Changes to a nanobody against a transglutaminase-like protein

The target was a transglutaminase-like superfamily protein from Eubacteriales: MQDIYKIAAAFRSAIEEAIRNGEIRKMASFPMGCCGMASDLLQRYLFEQDVFTWYMSGRYGYGVNGESHAWLETMDGTVVDITGDQYKYKKLRFTEPVYVGLRTNGFHDKFELDEPKAYSREDDPFGGNHEFDLRYEVVMRYMKKCM

The starting nanobody, numbered sequentially rather than by an antibody scheme, was: QVQLQESGGGLVQAGGSLRLSCAASERLSSRYLMGWFRQGPGKEREFAAAILWAADYAYYADSVKGRFTISRDNDKNTVYLQMNSLKPDDTAVYYCAAGRVRGGTIRRQFNNADYWGQGTQVTVSS

Computed backbone of the complex, before any changes:
């Protein structure tokens, strides 16, 4: 059995190191504004490890004060979120850089959910497979350095 | 080979309630979704509800949201559909289905669903 928290923590560290080395400029504000892209990248990694997840997303609040967030959930319902701390200083406060646990935690259960999505190479939210693939390969180089 | 068996259909007056059950002949892995579809007279089969293995998330068609509740009992390999505030328009054959997660949206997992039940008739009189 894989330790999902350990995997998620390593994956976040790999993203952060790639950003520090200037190799993923589109995510330079990480974790801010990166919940979708980070979740997409992690979903692919977990899929390749034979761990199937739902990409979860939703909104809390309305208009310019509304918040949106994205994360993953395993098929048996475990939340995996590597960008929740982007809410550290917001009204809907969450401080954990890496969270693995129940959705009923006072944060993830506040969002009105969009339809969850399973991993598919055909569902590219950014319109270009090439850029996603390049970012994924960069992150994987940093994942392999920890080995 | 998994077989799905629906039960709990019948005749009910408008405003009434029914609970449908769908029993699987063996335990399905968490890689499968279970859901309910329905086909009314002269209509195409339409999605009603699905449940993720995490019982905290159930997904509903707009036409039944707020009135129907999907749930499961993993020990009995059974999925339930509690139907409240029934209307004549809910008259249909209700089908249980199981789809293996392949990718994309919840509904896509049923496009080539691996297992379907034979259906149970629900009739709502005015």
């Amino acid at each position: 059995m894989q330790d999902i928290y350990k995997i998620a923590a390593a994956f976040r560290s790999a993203i952060e190191e790639a950003i520090r080395n200037g190799e993923i400029r589109k995510m330079a504000s990480f974790p801010m504004g990166c919940c979708g892209m980070a979740s997409d990248l992690l979903q692919r990694y977990l899929f390749e490890q034979d761990v199937f997840t739902w990409y979860m997303s939703g909104r809390y609040g309305y208009g310019v004060n509304g918040e949106s967030h994205a994360w993953l959930e395993t098929m048996d319902g475990t939340v995996v979120d590597i960008t929740g701390d982007q809410y550290k200083y917001k009204k809907l406060r969450f401080t954990e850089p890496v969270y693995v646990g129940l959705r009923t935690n006072g944060f993830h259960d506040k969002f009105e959910l969009d339809e969850p999505k399973a991993y598919s190479r055909e569902d590219d939210p950014f319109g270009g497979n090439h850029e996603f693939d390049l970012r994924y390969e960069v992150v994987m180089r940093y994942m392999k350095k920890c080995m | 080979q998994v077989q799905l068996q629906e039960s709990g259909g019948g005749l009910v007056q408008a405003g009434g309630s029914l609970r449908l059950s769908c029993a699987a002949s063996e335990r399905l892995s968490s890689r499968y979704l279970m859901g309910w579809f329905r086909q009314g007279p002269g209509k195409e089969r339409e999605f009603a509800a699905a449940i993720l293995w995490a019982a905290d998330y159930a997904y509903y068609a707009d036409s039944v949201k707020g009135r129907f509740t999907i749930s499961r009992d993993n020990d009995k390999n059974t999925v339930y559909l509690q139907m409240n505030s029934l209307k004549p328009d809910d008259t249909a054959v209700y089908y249980c289905a199981a789809g293996r997660v392949r990718g994309g949206t919840i509904r896509r997992q049923f496009n080539n669903a691996d297992y379907w039940g034979q259906g149970t008739q629900v009739t709502v009189s005015s």

Each effect described here rests on an assessment of a predicted interface, so structures and outcomes alike were computed rather than measured.

Round 1 tried Y57G+V101I+G104E. Judged against the starting design, this variant's predicted hold on the target was far looser. Originally, binder Y57 in CDR2 lay against target L113 and P116, while in CDR3, V101 touched target W54 and M75 and G104 made a main-chain hydrogen bond with target A118. The variant could not be placed reliably. Losing the ring or crowding the backbone pairing could each have hurt, but the changes were not separated.

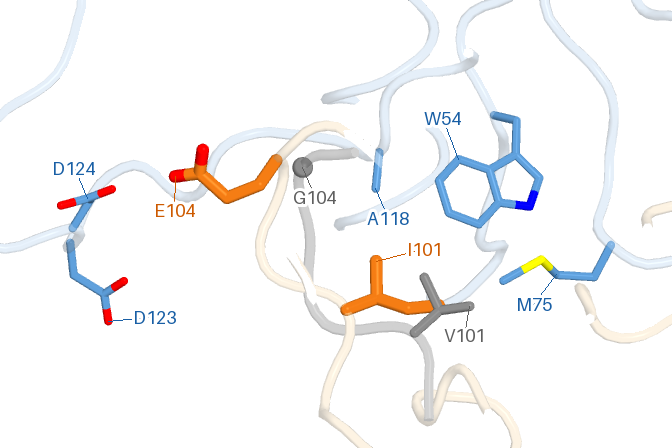
Binder changes G104E and V101I near target W54, M75 and A118, with old side chains gray, new ones orange and target residues blue. Dashes in these pictures mark polar contacts in a single prediction; some don't hold up in repeat predictions, and the text doesn't count them.

In round 2, with L52W+Y57W+Y59H, modelled recognition of the target was much poorer than in the starting design. In CDR2, L52 had rested on target W54 and Y59 had hydrogen-bonded to target E115. No dependable binding mode emerged, perhaps because the tryptophans at binder positions 52 and 57 needed more room than the surface offered.

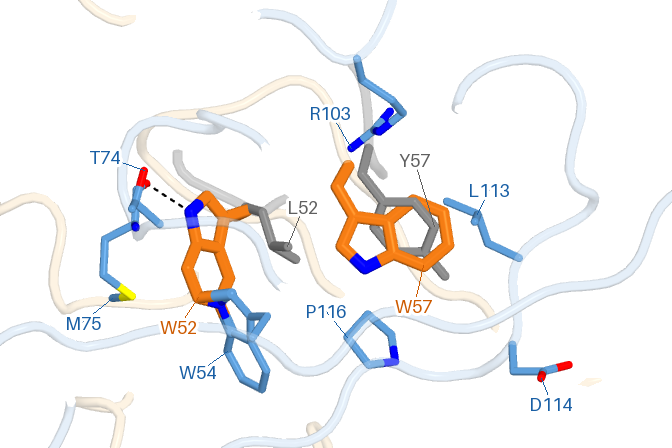
Binder changes Y57W and L52W, with target W54, R103, L113 and P116.

Round 3 introduced R31L+D56L+G103Y, and predicted affinity fell sharply. Binder R31 in CDR1 had leaned on target F52, D56 in CDR2 had no lasting partner, and G103 in CDR3 had just grazed target A118, Y119 and S120. A tyrosine may have been hard to fit where glycine sat, although the complex was too uncertain to show this.

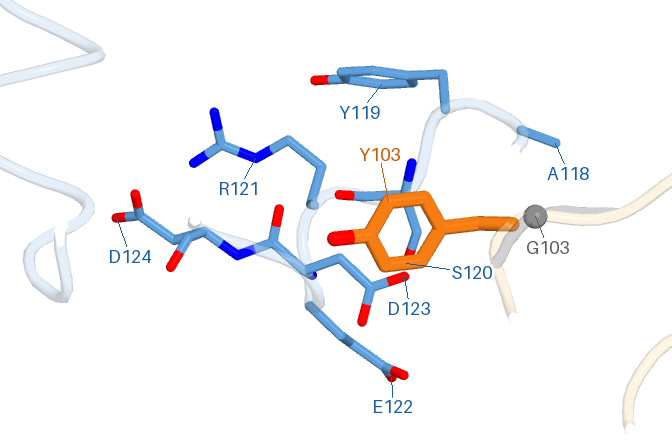
Binder change G103Y laid onto the earlier design's pose, beside target A118, Y119 and S120.

For R31Y+A54Y+D56Q, in round 4, binding was expected to be weaker than the starting design's. Binder Y31 kept the contact with target F52 and also reached target M75. In CDR2, Y54 sat against target D76 as the alanine had, and Q56 still found no steady partner. These contacts did not explain the loss.

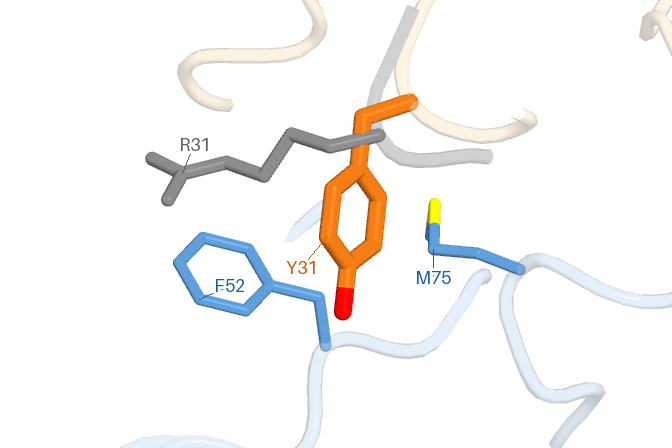
Binder change R31Y, with target F52 and M75.

When the binder took on S30H+L52Y+Y57W in round 5, its predicted engagement with the target was badly impaired. S30 in CDR1 had touched target M75, and binder L52 and Y57 had covered target W54, L113 and P116. The variant had no trustworthy placement. As in round 2, binder positions 52 and 57 had grown together, which suggested limited space without singling out either one.

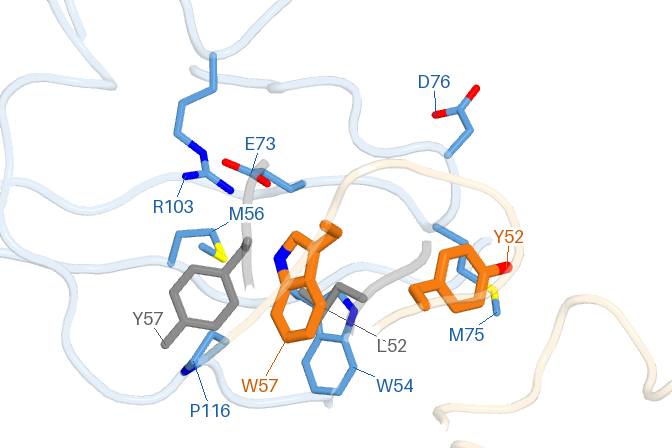
Binder changes Y57W and L52Y, with target W54, M56, R103 and P116.

Round 6 tested Y57F alone, and the computed hold on the target was looser than that of the starting design, still the best so far. The phenylalanine lay on target L113 and P116 just as the tyrosine had. The hydroxyl therefore seemed to contribute something in this setting, though no lost contact accounted for it.

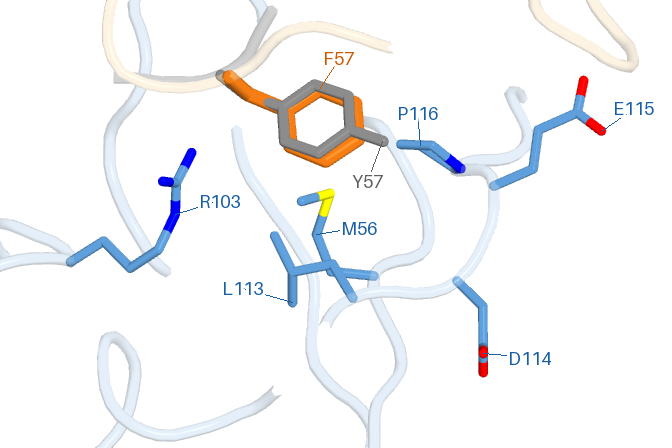
Binder change Y57F among target M56, L113, D114 and P116.

In round 7, with S30N+D56F+Y57F, predicted recognition was about equal to that of the starting design. Binder N30 only brushed target M75 and binder F56 made no persistent contact, but the F57 ring now reached target M56 and R103 as well as L113 and P116. Elsewhere, framework K65 formed a salt bridge with target E112, binder T105 met target K117, and binder R107 gained a backbone hydrogen bond to target E115. These gains may have offset the cost of Y57F, but the changes were not kept.

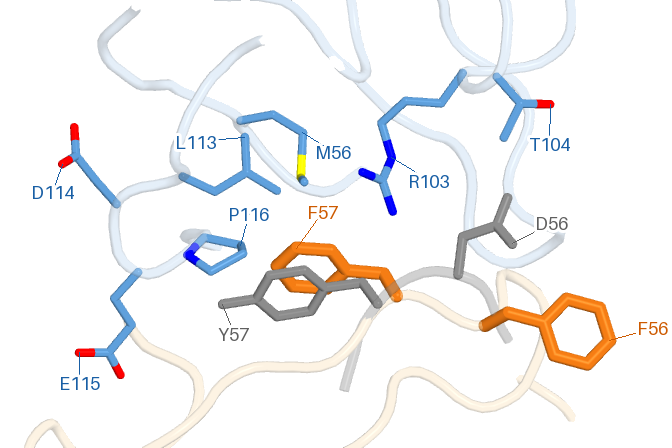
Binder changes Y57F and D56F, with target M56, R103, L113 and P116.

For I106L, in round 8, binding was expected to be far weaker than the starting design's. Binder I106 in CDR3 had nestled against target W54, E115 and P116, with a backbone hydrogen bond to E115. Leucine is similarly hydrophobic but branches farther from the main chain. No convincing complex emerged to show why that mattered in this sequence.

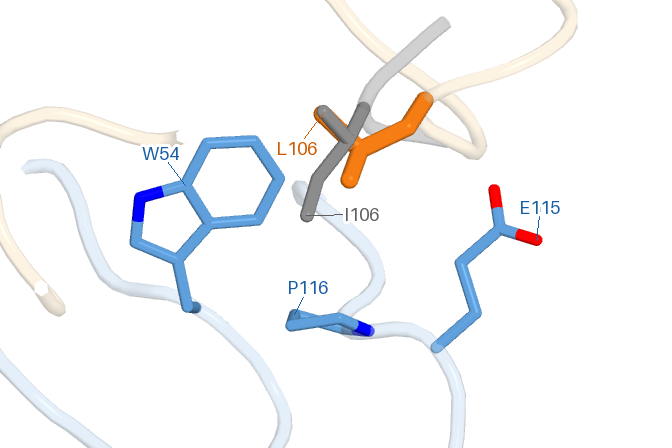
Binder change I106L, with target W54, E115 and P116.

When the binder took on A55S+I106L+N111R in round 9, its modelled engagement was enhanced, and this became the best design so far. Binder L106 kept the isoleucine's contacts and added a main-chain hydrogen bond with target P116. S55 in CDR2 came into light contact with target R103, while R111 in CDR3, like the asparagine, had no steady partner. Binder Y57 also reached target R103, and target E115 lost its hydrogen bond from binder Y59 but gained packing and a backbone hydrogen bond from binder R107. Since I106L alone had fared so poorly, one or both companions apparently altered how the leucine was accommodated.

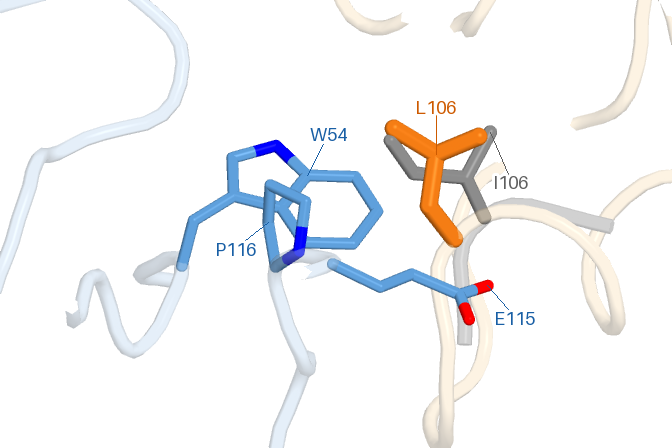
Binder change I106L beside target W54, E115 and P116.

Round 10 added T105D to that design. Judged against it, the variant's predicted hold was far looser. Binder T105 in CDR3 had lain against target E115, and the aspartate version had no well-defined position on the target. Repulsion between neighbouring carboxylates was a plausible cause.

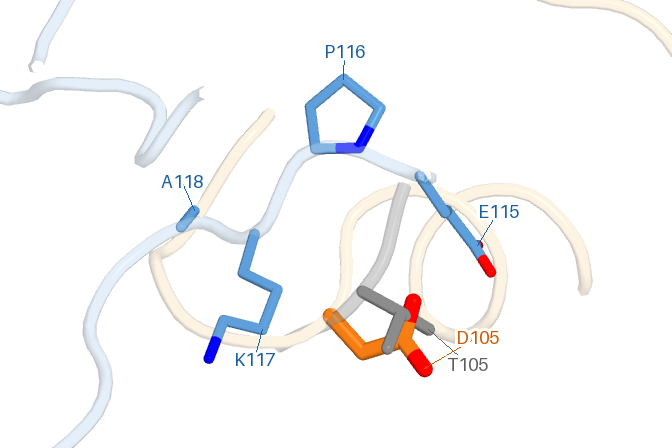
Binder change T105D laid onto the earlier design's pose, with target E115, P116, K117 and A118.

In round 11, with L33T, predicted recognition was improved over the best design so far, and the change was carried forward. Binder L33 in CDR1 had touched target W54, whereas the smaller threonine made no consistent contact. Meanwhile, binder Y57 gained a hydrogen bond to the backbone of target D114. Trimming the side chain may have let the neighbouring loops settle more favorably.

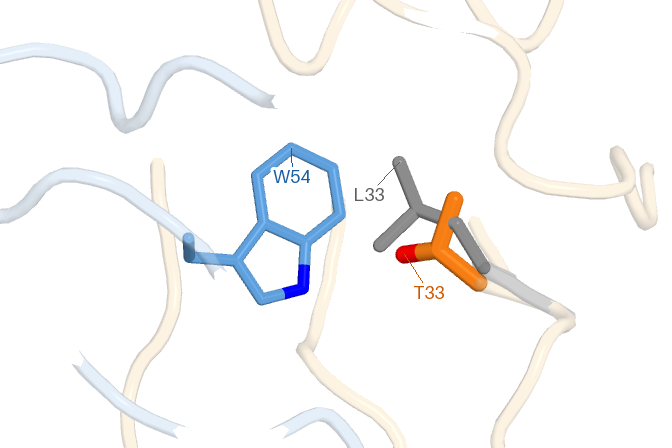
Binder change L33T, with target W54.

Round 12 put A54V into this new background, and predicted affinity fell. Both alanine and valine at this CDR2 position rested on target D76, so the contacts gave no clear reason. Together with the tyrosine tried there in round 4, the result hinted that extra bulk beside that aspartate was unwelcome.

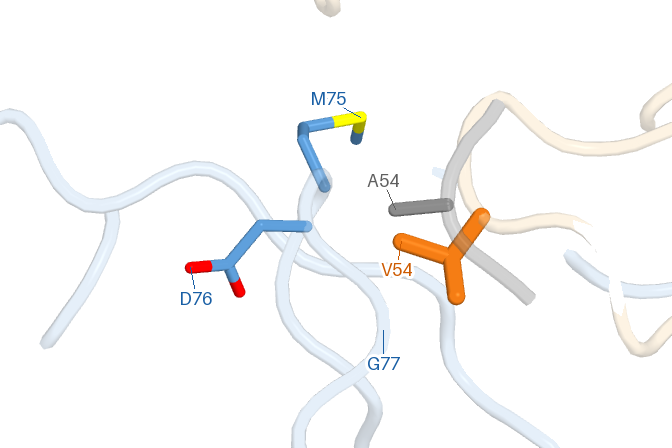
Binder change A54V near target M75, D76 and G77.

For R107E, in round 13, binding was expected to be much weaker than that of the best design so far. In that design, R107 in CDR3 held target E115 through packing, a backbone hydrogen bond and a salt bridge. The variant could not be positioned with confidence, probably because reversing the charge turned an attraction into a repulsion.

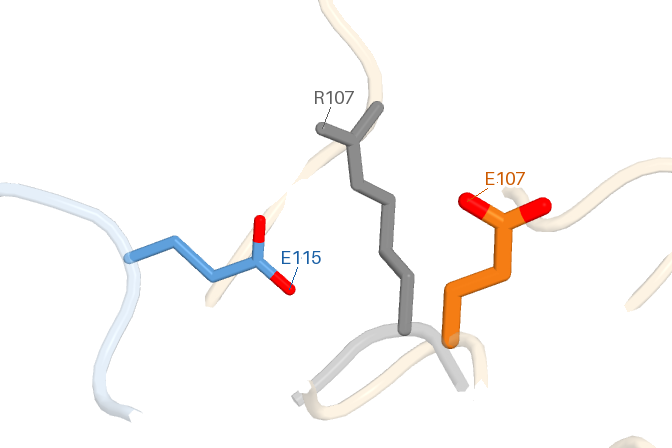
Binder change R107E, with target E115.

When the binder took on R31Y+Y57T+G104S in round 14, its computed engagement was severely impaired. Binder R31 had touched target F52, binder G104 had paired with target A118, and binder Y57 had spanned target M56, L113 and P116 while bonding to the D114 backbone. The new arrangement was unresolved. Threonine seemed too short to do the tyrosine's job, though losing the glycine could also have mattered.

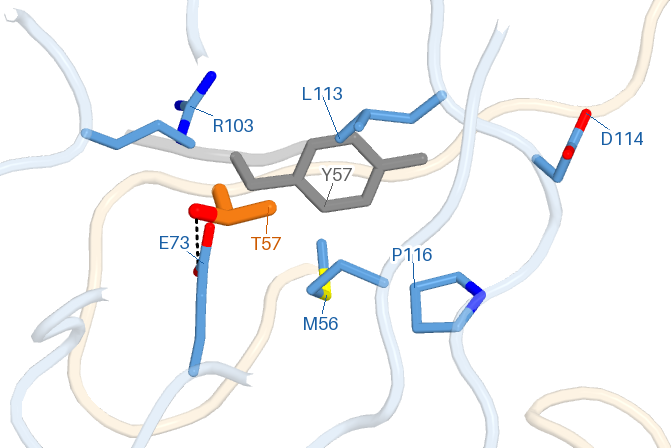
Binder change Y57T among target M56, L113, D114 and P116.

Round 15 tried V101P, and the modelled hold was far looser than that of the best design so far. The valine in CDR3 had covered target W54 and M75, but the proline met target F52 instead. In CDR1, S30 and R31 also came away from target M75 and F52, respectively. Proline's constrained backbone may have reshaped CDR3 and displaced the adjacent loop.

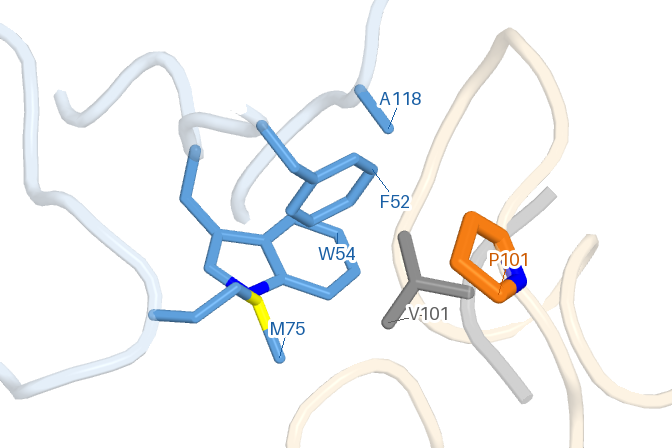
Binder change V101P, with target F52, W54 and M75.

In round 16, with S55I, predicted recognition was much poorer than in the best design so far, where the serine hydrogen-bonded to target R103. The isoleucine made a backbone hydrogen bond to that arginine and pressed against target W54, M56 and G77, and binder L52 reached target P116. However, binder Y57, L106 and R107 lost their packing on target M56, P116 and E115, respectively. The larger side chain seemed to gain local contact at the expense of more valuable packing elsewhere.

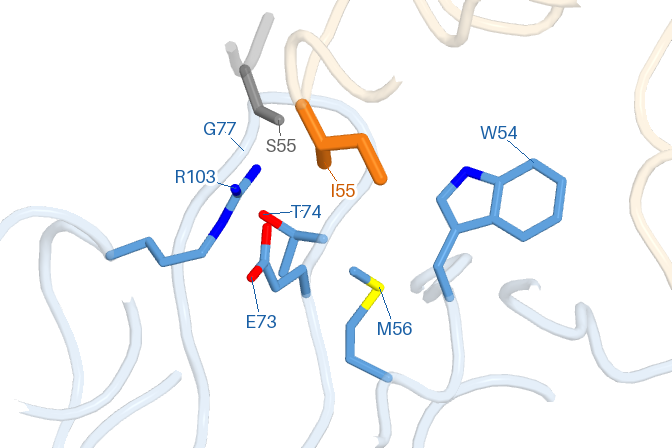
Binder change S55I, with target W54, M56, G77 and R103.

Round 17 introduced Y59R, and predicted affinity dropped steeply. The tyrosine in CDR2 had lain against target E115, and the arginine kept that contact and added a salt bridge. Binder R31, T33 and W53 also picked up target M75, W54 and D76, respectively. Yet binder Y57 lost both target M56 and its bond to the D114 backbone, and binder T105 lost a hydrogen bond to target E115. The new charge pair apparently disturbed a network that already served this glutamate well.

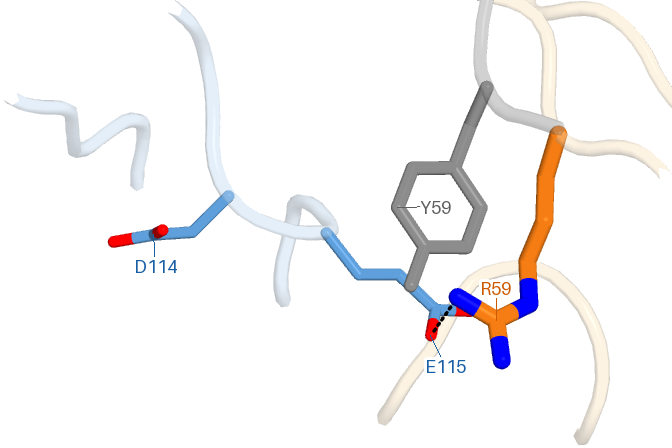
Binder change Y59R, with target D114 and E115.

For Y59N+V101K+G104R, in round 18, binding was expected to be far weaker than that of the best design so far. The changes removed a ring from beside target E115, put a charge where valine had met target W54 and M75, and replaced the glycine paired with target A118. Any of these could have been costly, and no reliable complex was available to distinguish them.

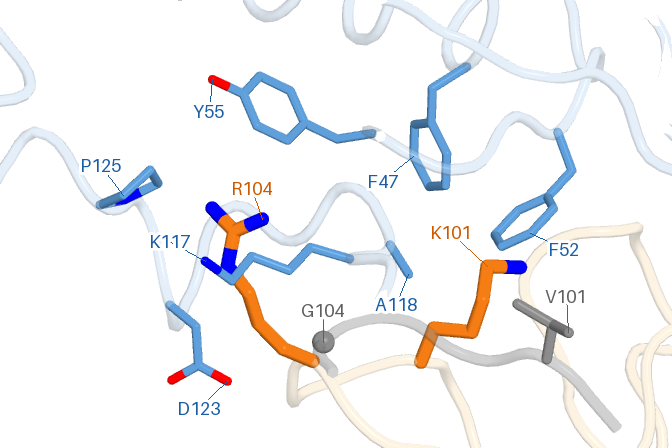
Binder changes G104R and V101K, with target F52, K117, A118 and D123.

The best design overall came from round 11, carried L33T+A55S+I106L+N111R, and was predicted to bind far better than the start, with a confidently modelled interface: QVQLQESGGGLVQAGGSLRLSCAASERLSSRYTMGWFRQGPGKEREFAAAILWASDYAYYADSVKGRFTISRDNDKNTVYLQMNSLKPDDTAVYYCAAGRVRGGTLRRQFRNADYWGQGTQVTVSS

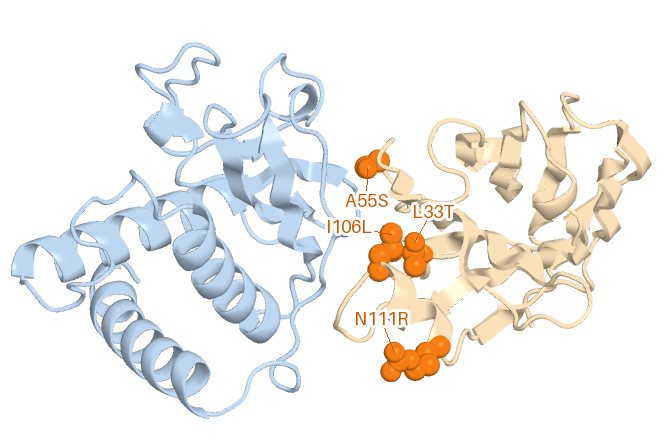
The whole final complex, with the target pale blue, the binder pale orange and side chains that differ from the start as orange spheres.

Taken together, the predictions favored hydrophobic cover for target W54, M75 and P116, supplied by medium-sized aliphatic side chains at binder L52, V101 and L106, though leucine at 106 helped only as part of A55S+I106L+N111R. They favored tyrosine at binder 57, lying across target M56, L113 and P116 and bonding to the D114 backbone. Target E115 was best served by binder Y59, T105 and R107, with binder K65 and R108 forming salt bridges to target E112 and D123. Binder G104 and L106 paired with the target's main chain, and binder S30 and R31 rested on target M75 and F52.

Small residues were preferred around this core, namely threonine at binder 33, alanine at 54 and serine at 55. The predictions argued against acidic residues at binder 105 or 107, proline at 101 and arginine at 59. Replacing the glycines at binder 103 or 104, or enlarging 52 and 57 together, also fared badly, although only ever alongside other changes. An added contact was no guarantee of better predicted binding, particularly when it cost existing ones along target L113 to P116.